Engineer: The target is a replicase from Clostridium, possibly just one domain of it.

Target sequence: MKIIRVNRGNGKTTELVKKSNKEWQYIICKDEQRVQIIMETAKWLKLDIPFPIIIKELPLRSIHIESVLVDDLDDVLESIIGKRIDYATTSCEIEG

Starting minibinder: SKAEWEAYLFVRNNPSLFTEEADSGEAHEEFKQLIKGLSSEALEVLIRQSEKQLKAASKKYVKFRNVLKKHIAALKQELGAQQ

Predicted complex (target, then binder):
Amino acid sequence: MKIIRVNRGNGKTTELVKKSNKEWQYIICKDEQRVQIIMETAKWLKLDIPFPIIIKELPLRSIHIESVLVDDLDDVLESIIGKRIDYATTSCEIEG
Amino acid sequence: SKAEWEAYLFVRNNPSLFTEEADSGEAHEEFKQLIKGLSSEALEVLIRQSEKQLKAASKKYVKFRNVLKKHIAALKQELGAQQ
Repeated sequence: MKIIRVNRGNGKTTELVKKSNKEWQYIICKDEQRVQIIMETAKWLKLDIPFPIIIKELPLRSIHIESVLVDDLDDVLESIIGKRIDYATTSCEIEG
Repeated sequence: SKAEWEAYLFVRNNPSLFTEEADSGEAHEEFKQLIKGLSSEALEVLIRQSEKQLKAASKKYVKFRNVLKKHIAALKQELGAQQ
């Protein structure tokens, strides 16, 4: 897993949409508001992507989904847990 | 767009139709009936989405690819009937 760290803004979403289009991978995001933002970003970039998936649809059970992209990792994780995260550790490669 | 959102909601509201387990006659008949409620523009979005998904899907996922092939056929037939 690779984590891209940048300031909030369209830069992270833009990179995620490009990767989603290139690899045809689903983006997991918090809610329908995030879906709209991601789909509008894709439209602005003139790129097709698979429809994003929201956390309410988890866990993913279909075998054709081998790996996913995650938009706004901390927001998604806190939404799944239902509480704010004070500290976290990772061994993932971090870019940015 | 309005059509992309309509297509998104269709998929979100019918998740069982978009898995490998939907490779059955009953699921295909259900899909054919449900797509009659979609606008022509949403049908075009779903066709584009399904064709890209089929191109990307590994050939080892035979049932899932069969579901997509039948969806594309049904969507194109319905789009033609609306025009």

Analyst: All structures and binding changes here come from a model's predictions for each variant, not from measurements.

Engineer: How's binding affected by Y8H+K52R in the binder?

Analyst: Very negatively, the model predicts. In helix 1, H8 keeps tyrosine's contacts with target V35, M39 and F51 and adds a hydrogen bond to E32. In helix 3, R52 still touches target W24 but loses lysine's salt bridge to D48. That loss could be responsible, as could putting a smaller, more polar ring against a greasy patch.

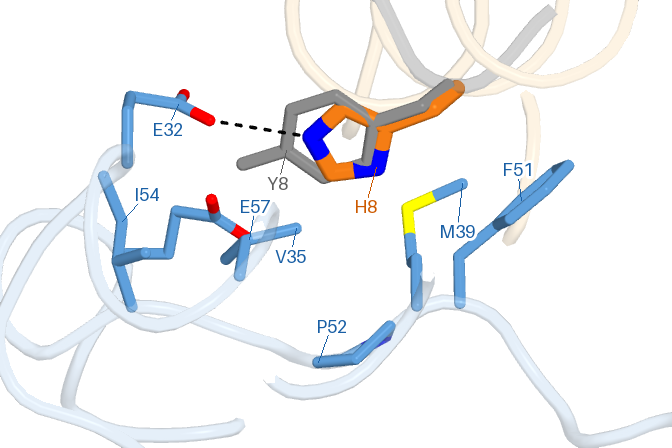
Y8H near target V35, M39 and F51, with the old side chain gray, the new one orange and target residues blue. These views use one predicted model apiece and draw its polar contacts as dashes; the discussion ignores those that don't recur across predictions.

Engineer: Does W5A+Q49R undermine what the incumbent, our best design so far, already does well?

Analyst: Yes, predicted binding falls. Binder W5, in helix 1, lies across target E32, V35, Q36 and M39, and alanine holds none of them. In helix 3, R49 trades contact with target W24 for a salt bridge to D48. Losing the broad tryptophan surface is a plausible cause, though the pair can't be separated.

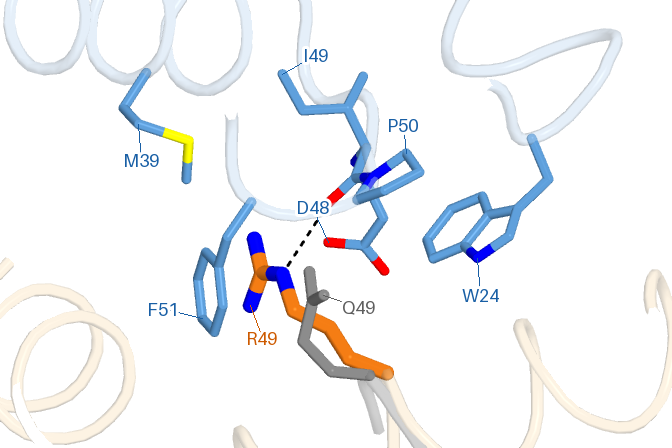
Q49R with target W24, D48, I49 and F51.

Engineer: Does F64S help or hurt?

Analyst: It hurts badly in the prediction. Serine, in binder helix 4, still touches target H64, but binder E20 loses its hydrogen bonds to target S62 and the I63 backbone. The large ring may support that neighboring part of the interface.

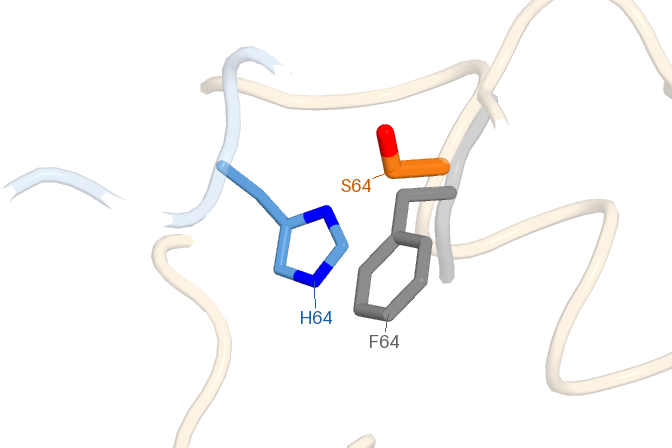
F64S beside target H64.

Engineer: How's binding affected by A7W?

Analyst: Predicted binding drops sharply. Binder A7, in helix 1, sits against target F51. Tryptophan reaches M39 as well, but binder Y8 and Q49 lose F51, and W5 loses target E32. The extra bulk seems to crowd out its neighbors.

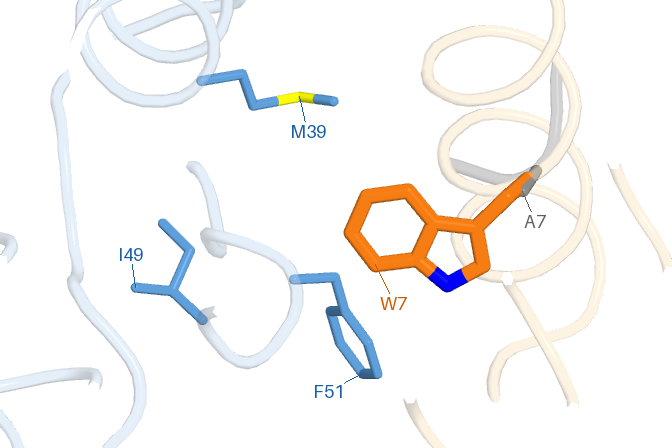
A7W with target M39, I49 and F51.

Engineer: Does A7R undermine the incumbent?

Analyst: Yes, severely, by the model's account. It can't place the binder reliably, so there are no new contacts to read. A long, charged side chain probably suits the tight spot against target F51 poorly.

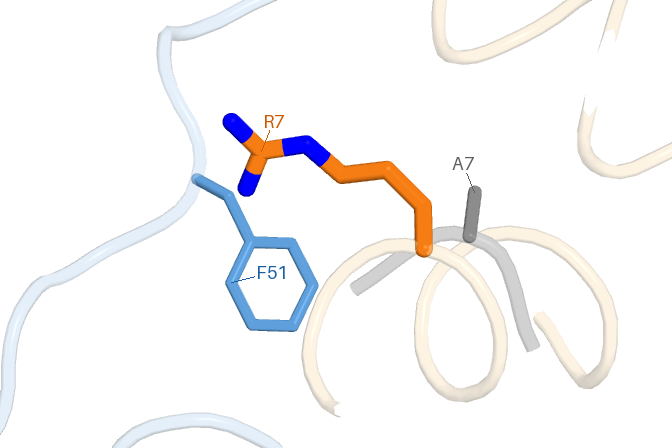
A7R beside target F51.

Engineer: Does A7G+Q49E help or hurt?

Analyst: It's predicted to hurt. Binder G7 only grazes target F51. E49 keeps target W24 and F51, adds P50, and shifts its backbone hydrogen bond from I49 to F51. Glycine removes a useful methyl group and tends to loosen helices, but the glutamate may share the blame.

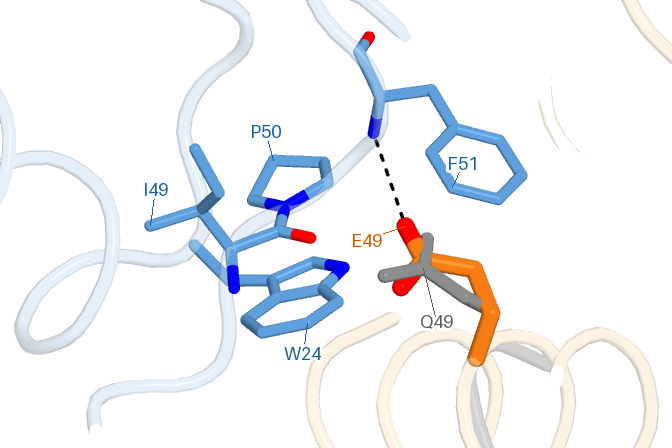
Q49E with target W24, I49, P50 and F51.

Engineer: How's binding affected by Q53I?

Analyst: It isn't, really, in the model. Binder Q53, in helix 3, hydrogen-bonds to target W24 and Y26, whereas isoleucine only brushes them. Binder Q49 gains contacts with target P50 and the F51 backbone, which may offset this and other losses. The starting design remains the incumbent.

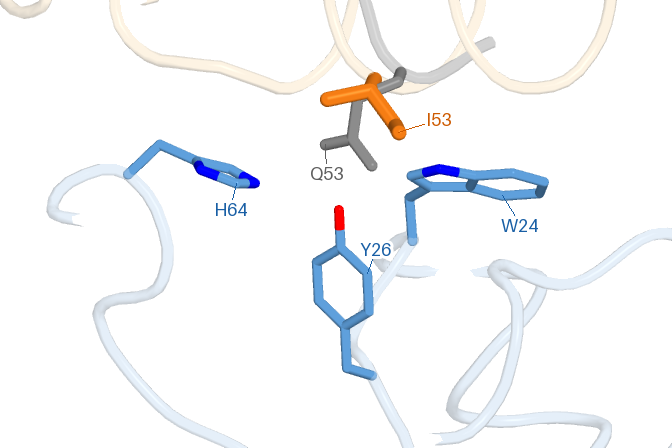
Q53I with target W24, Y26 and H64.

Engineer: Does Q49Y+Y61H undermine the incumbent's strengths?

Analyst: No, it's predicted to build on them, and this mutant becomes the incumbent. Binder Y49 gives up target W24 and the I49 backbone bond but rests against F51. In a binder loop, H61 lets go of target I63 while keeping H64 and the hydrogen bond to E66. Pairing aromatic rings at F51 may help, but the contacts don't explain the gain well, and neither mutation can claim it alone.

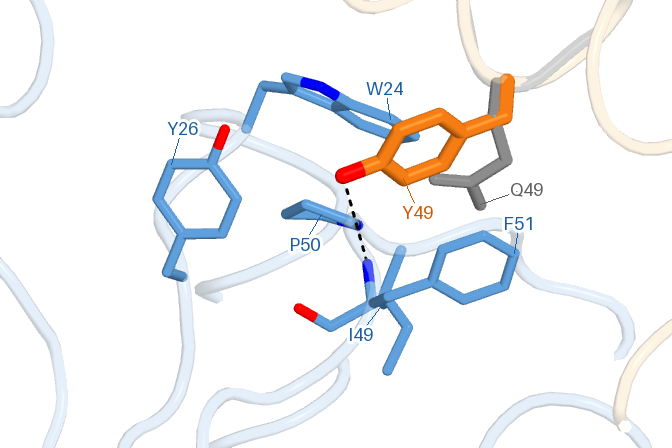
Q49Y with target W24, I49, P50 and F51.

Engineer: Does R12K+F18L help or hurt?

Analyst: Neither, as modelled, so it isn't kept. In binder helix 1, R12 forms a salt bridge with target E32, while lysine forms one with E57 and hydrogen-bonds to the P52 backbone. Either positive side chain apparently finds an acidic partner. Binder position 18, in the same helix, hardly reaches target H64 before or after.

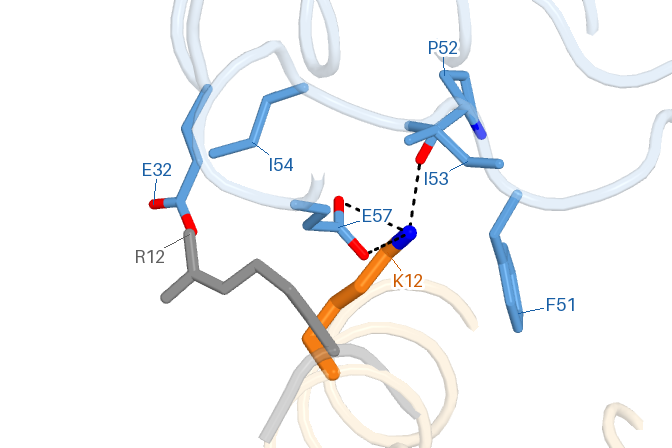
R12K with target E32, P52 and E57.

Engineer: How's binding affected by S1E+Q53N?

Analyst: Hardly at all in the prediction, and the incumbent stays. At the binder's tip, E1 turns a glancing contact with target K43 into a salt bridge. The shorter N53 hydrogen-bonds to target W24 instead of Y26. An exposed salt bridge at a flexible end may be worth little.

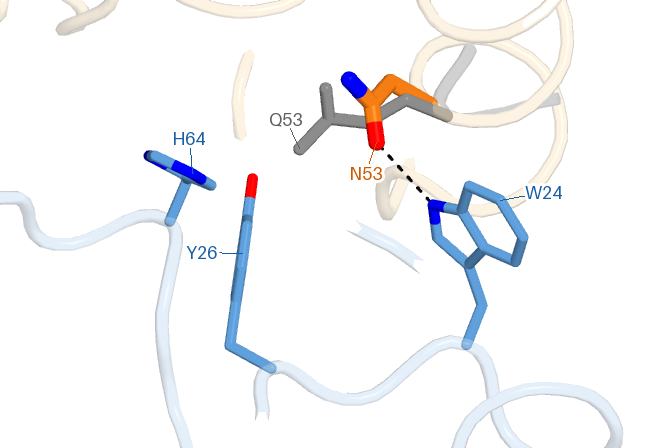
Q53N with target W24, Y26 and H64.

Engineer: Does F64L undermine the incumbent?

Analyst: Yes, computed binding weakens. Leucine still meets target H64, but binder T19 and E20 lose their hold on target S62. Serine also cost E20 that hydrogen bond, which suggests that the ring's size or flat shape matters, beyond being hydrophobic.

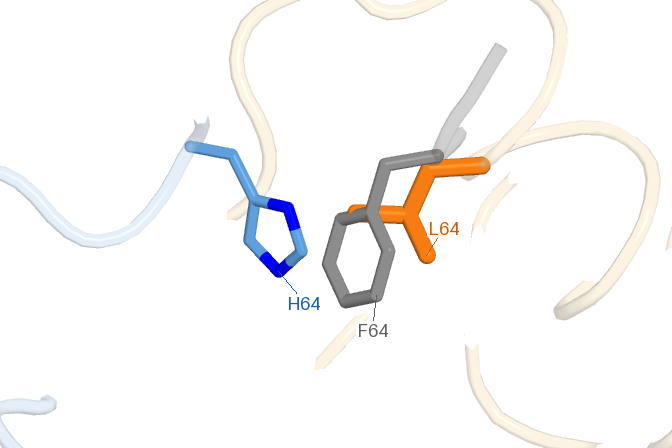
F64L beside target H64.

Engineer: Does E4K+Q53E help or hurt?

Analyst: It helps, the model says, and both mutations carry forward. In binder helix 1, E4 only skims the target, whereas K4 lies against M39 and F51, presumably through its hydrocarbon stem. Binder E53 hydrogen-bonds to both target W24 and Y26, where the incumbent's glutamine bonds only to Y26. A carboxylate suits those two donors. Binder R48 loses its salt bridge to target D48, and which mutation drives the gain is unresolved.

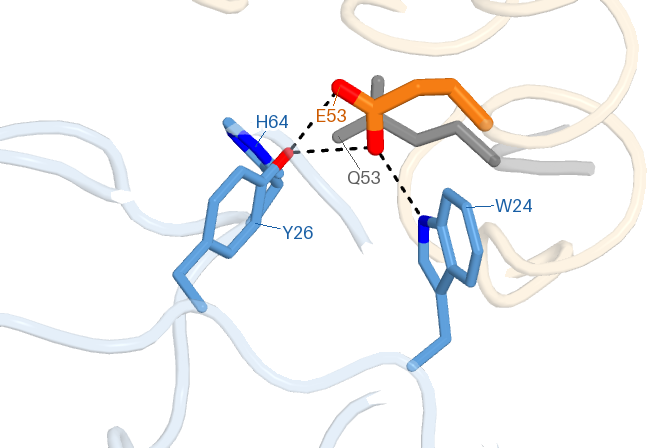
Q53E with target W24, Y26 and H64.

Engineer: How's binding affected by W5E+H61P?

Analyst: The predicted loss is large. Binder E5 keeps none of tryptophan's contacts and brings negative charge toward target E32. P61 touches target I63 and H64 but cannot donate histidine's hydrogen bond to E66. Binder K4 also leaves target M39 and F51. Both mutants lacking W5 do worse, though each has a second change.

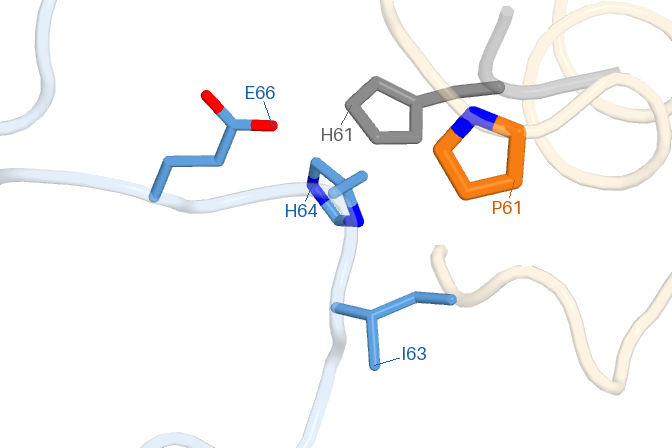
H61P with target I63, H64 and E66.

Engineer: Does Y8D+K60T undermine the incumbent?

Analyst: Yes, heavily in the prediction, with no trustworthy arrangement of the complex. Binder Y8 covers target V35, M39 and F51, a poor setting for a short acid. Threonine also can't supply the salt bridge from binder loop residue K60 to target E66. Either loss could matter.

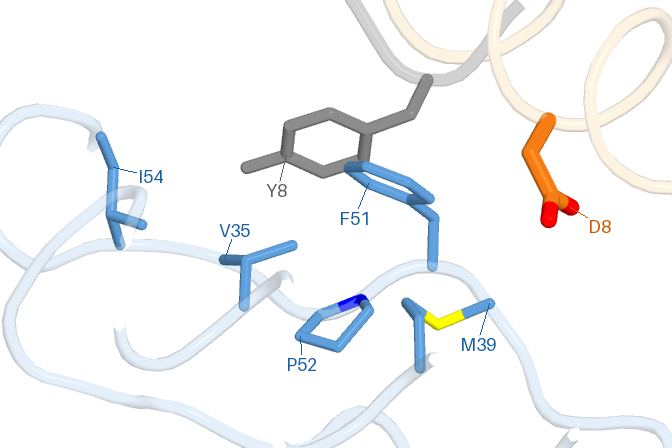
Y8D with target V35, M39 and F51.

Engineer: Does P15R help or hurt?

Analyst: It's expected to help, and this mutant takes over as incumbent. Proline, in binder helix 1, scarcely reaches target E57, while arginine forms a salt bridge with it. Binder R12 no longer bridges to that acid, so the new residue appears to fill a vacancy. The gain belongs to this one mutation, though removing proline could also benefit the helix.

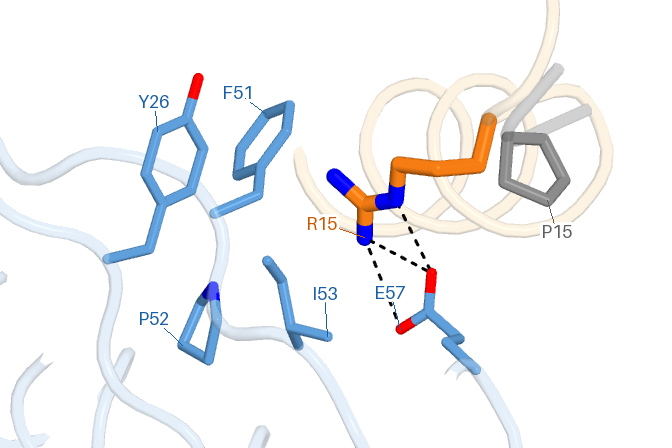
P15R with target Y26, I53 and E57.

Engineer: How's binding affected by Y8M+V11L?

Analyst: Negatively, in the model. In binder helix 1, M8 keeps target V35, M39 and F51, and L11, like valine, touches F51. Yet binder K4 loses F51, and W5 loses V35 and M39. The altered shapes seem to disturb their neighbors' fit even though both residues are hydrophobic.

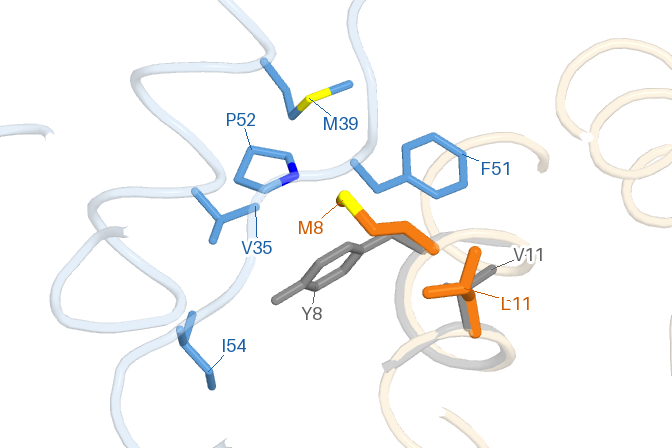
Y8M+V11L with target V35, M39 and F51.

Engineer: Which design comes out best overall?

Analyst: The one carrying E4K+P15R+Q49Y+Q53E+Y61H. It's predicted to bind far better than the start, and the model is confident in its interface.

Final sequence: SKAKWEAYLFVRNNRSLFTEEADSGEAHEEFKQLIKGLSSEALEVLIRYSEKELKAASKKHVKFRNVLKKHIAALKQELGAQQ

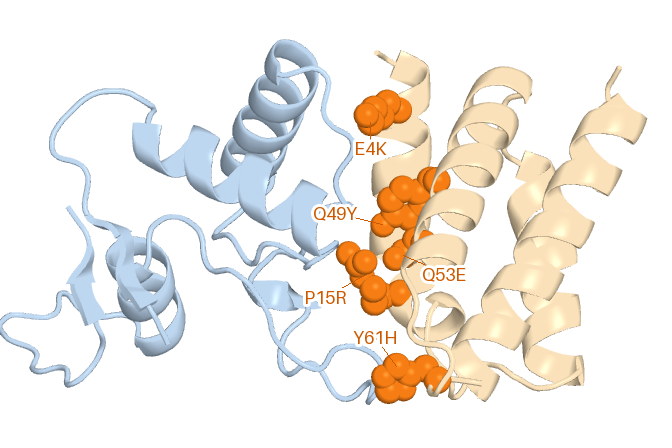
The whole final complex, with the target pale blue, the binder pale orange and side chains that differ from the start as orange spheres.

Engineer: What does this target want from a binder?

Analyst: The predictions favor a close fit over target V35, M39 and F51. That means large aromatics at binder W5 and Y8, a small alanine at 7 and valine at 11, flanked by K4 and Y49. Much of this evidence comes from paired mutations, but A7's intolerance of bulk shows up on its own.

Around that patch, they favor positive side chains at binder 12 and 15 for target E32 and E57, and lysines at 52 and 60 for target D48 and E66. Binder E53 accepts hydrogen bonds from target W24 and Y26, although that position tolerates other residues. Along target S62 to E66, the preferred arrangement has binder E20 and H61 making hydrogen bonds, with F64 against target H64.

They disfavor enlarging binder A7 or replacing F64 with something smaller, and, less certainly, putting small or acidic residues in place of W5 or Y8. A new contact appears to be worth little if it displaces those around it.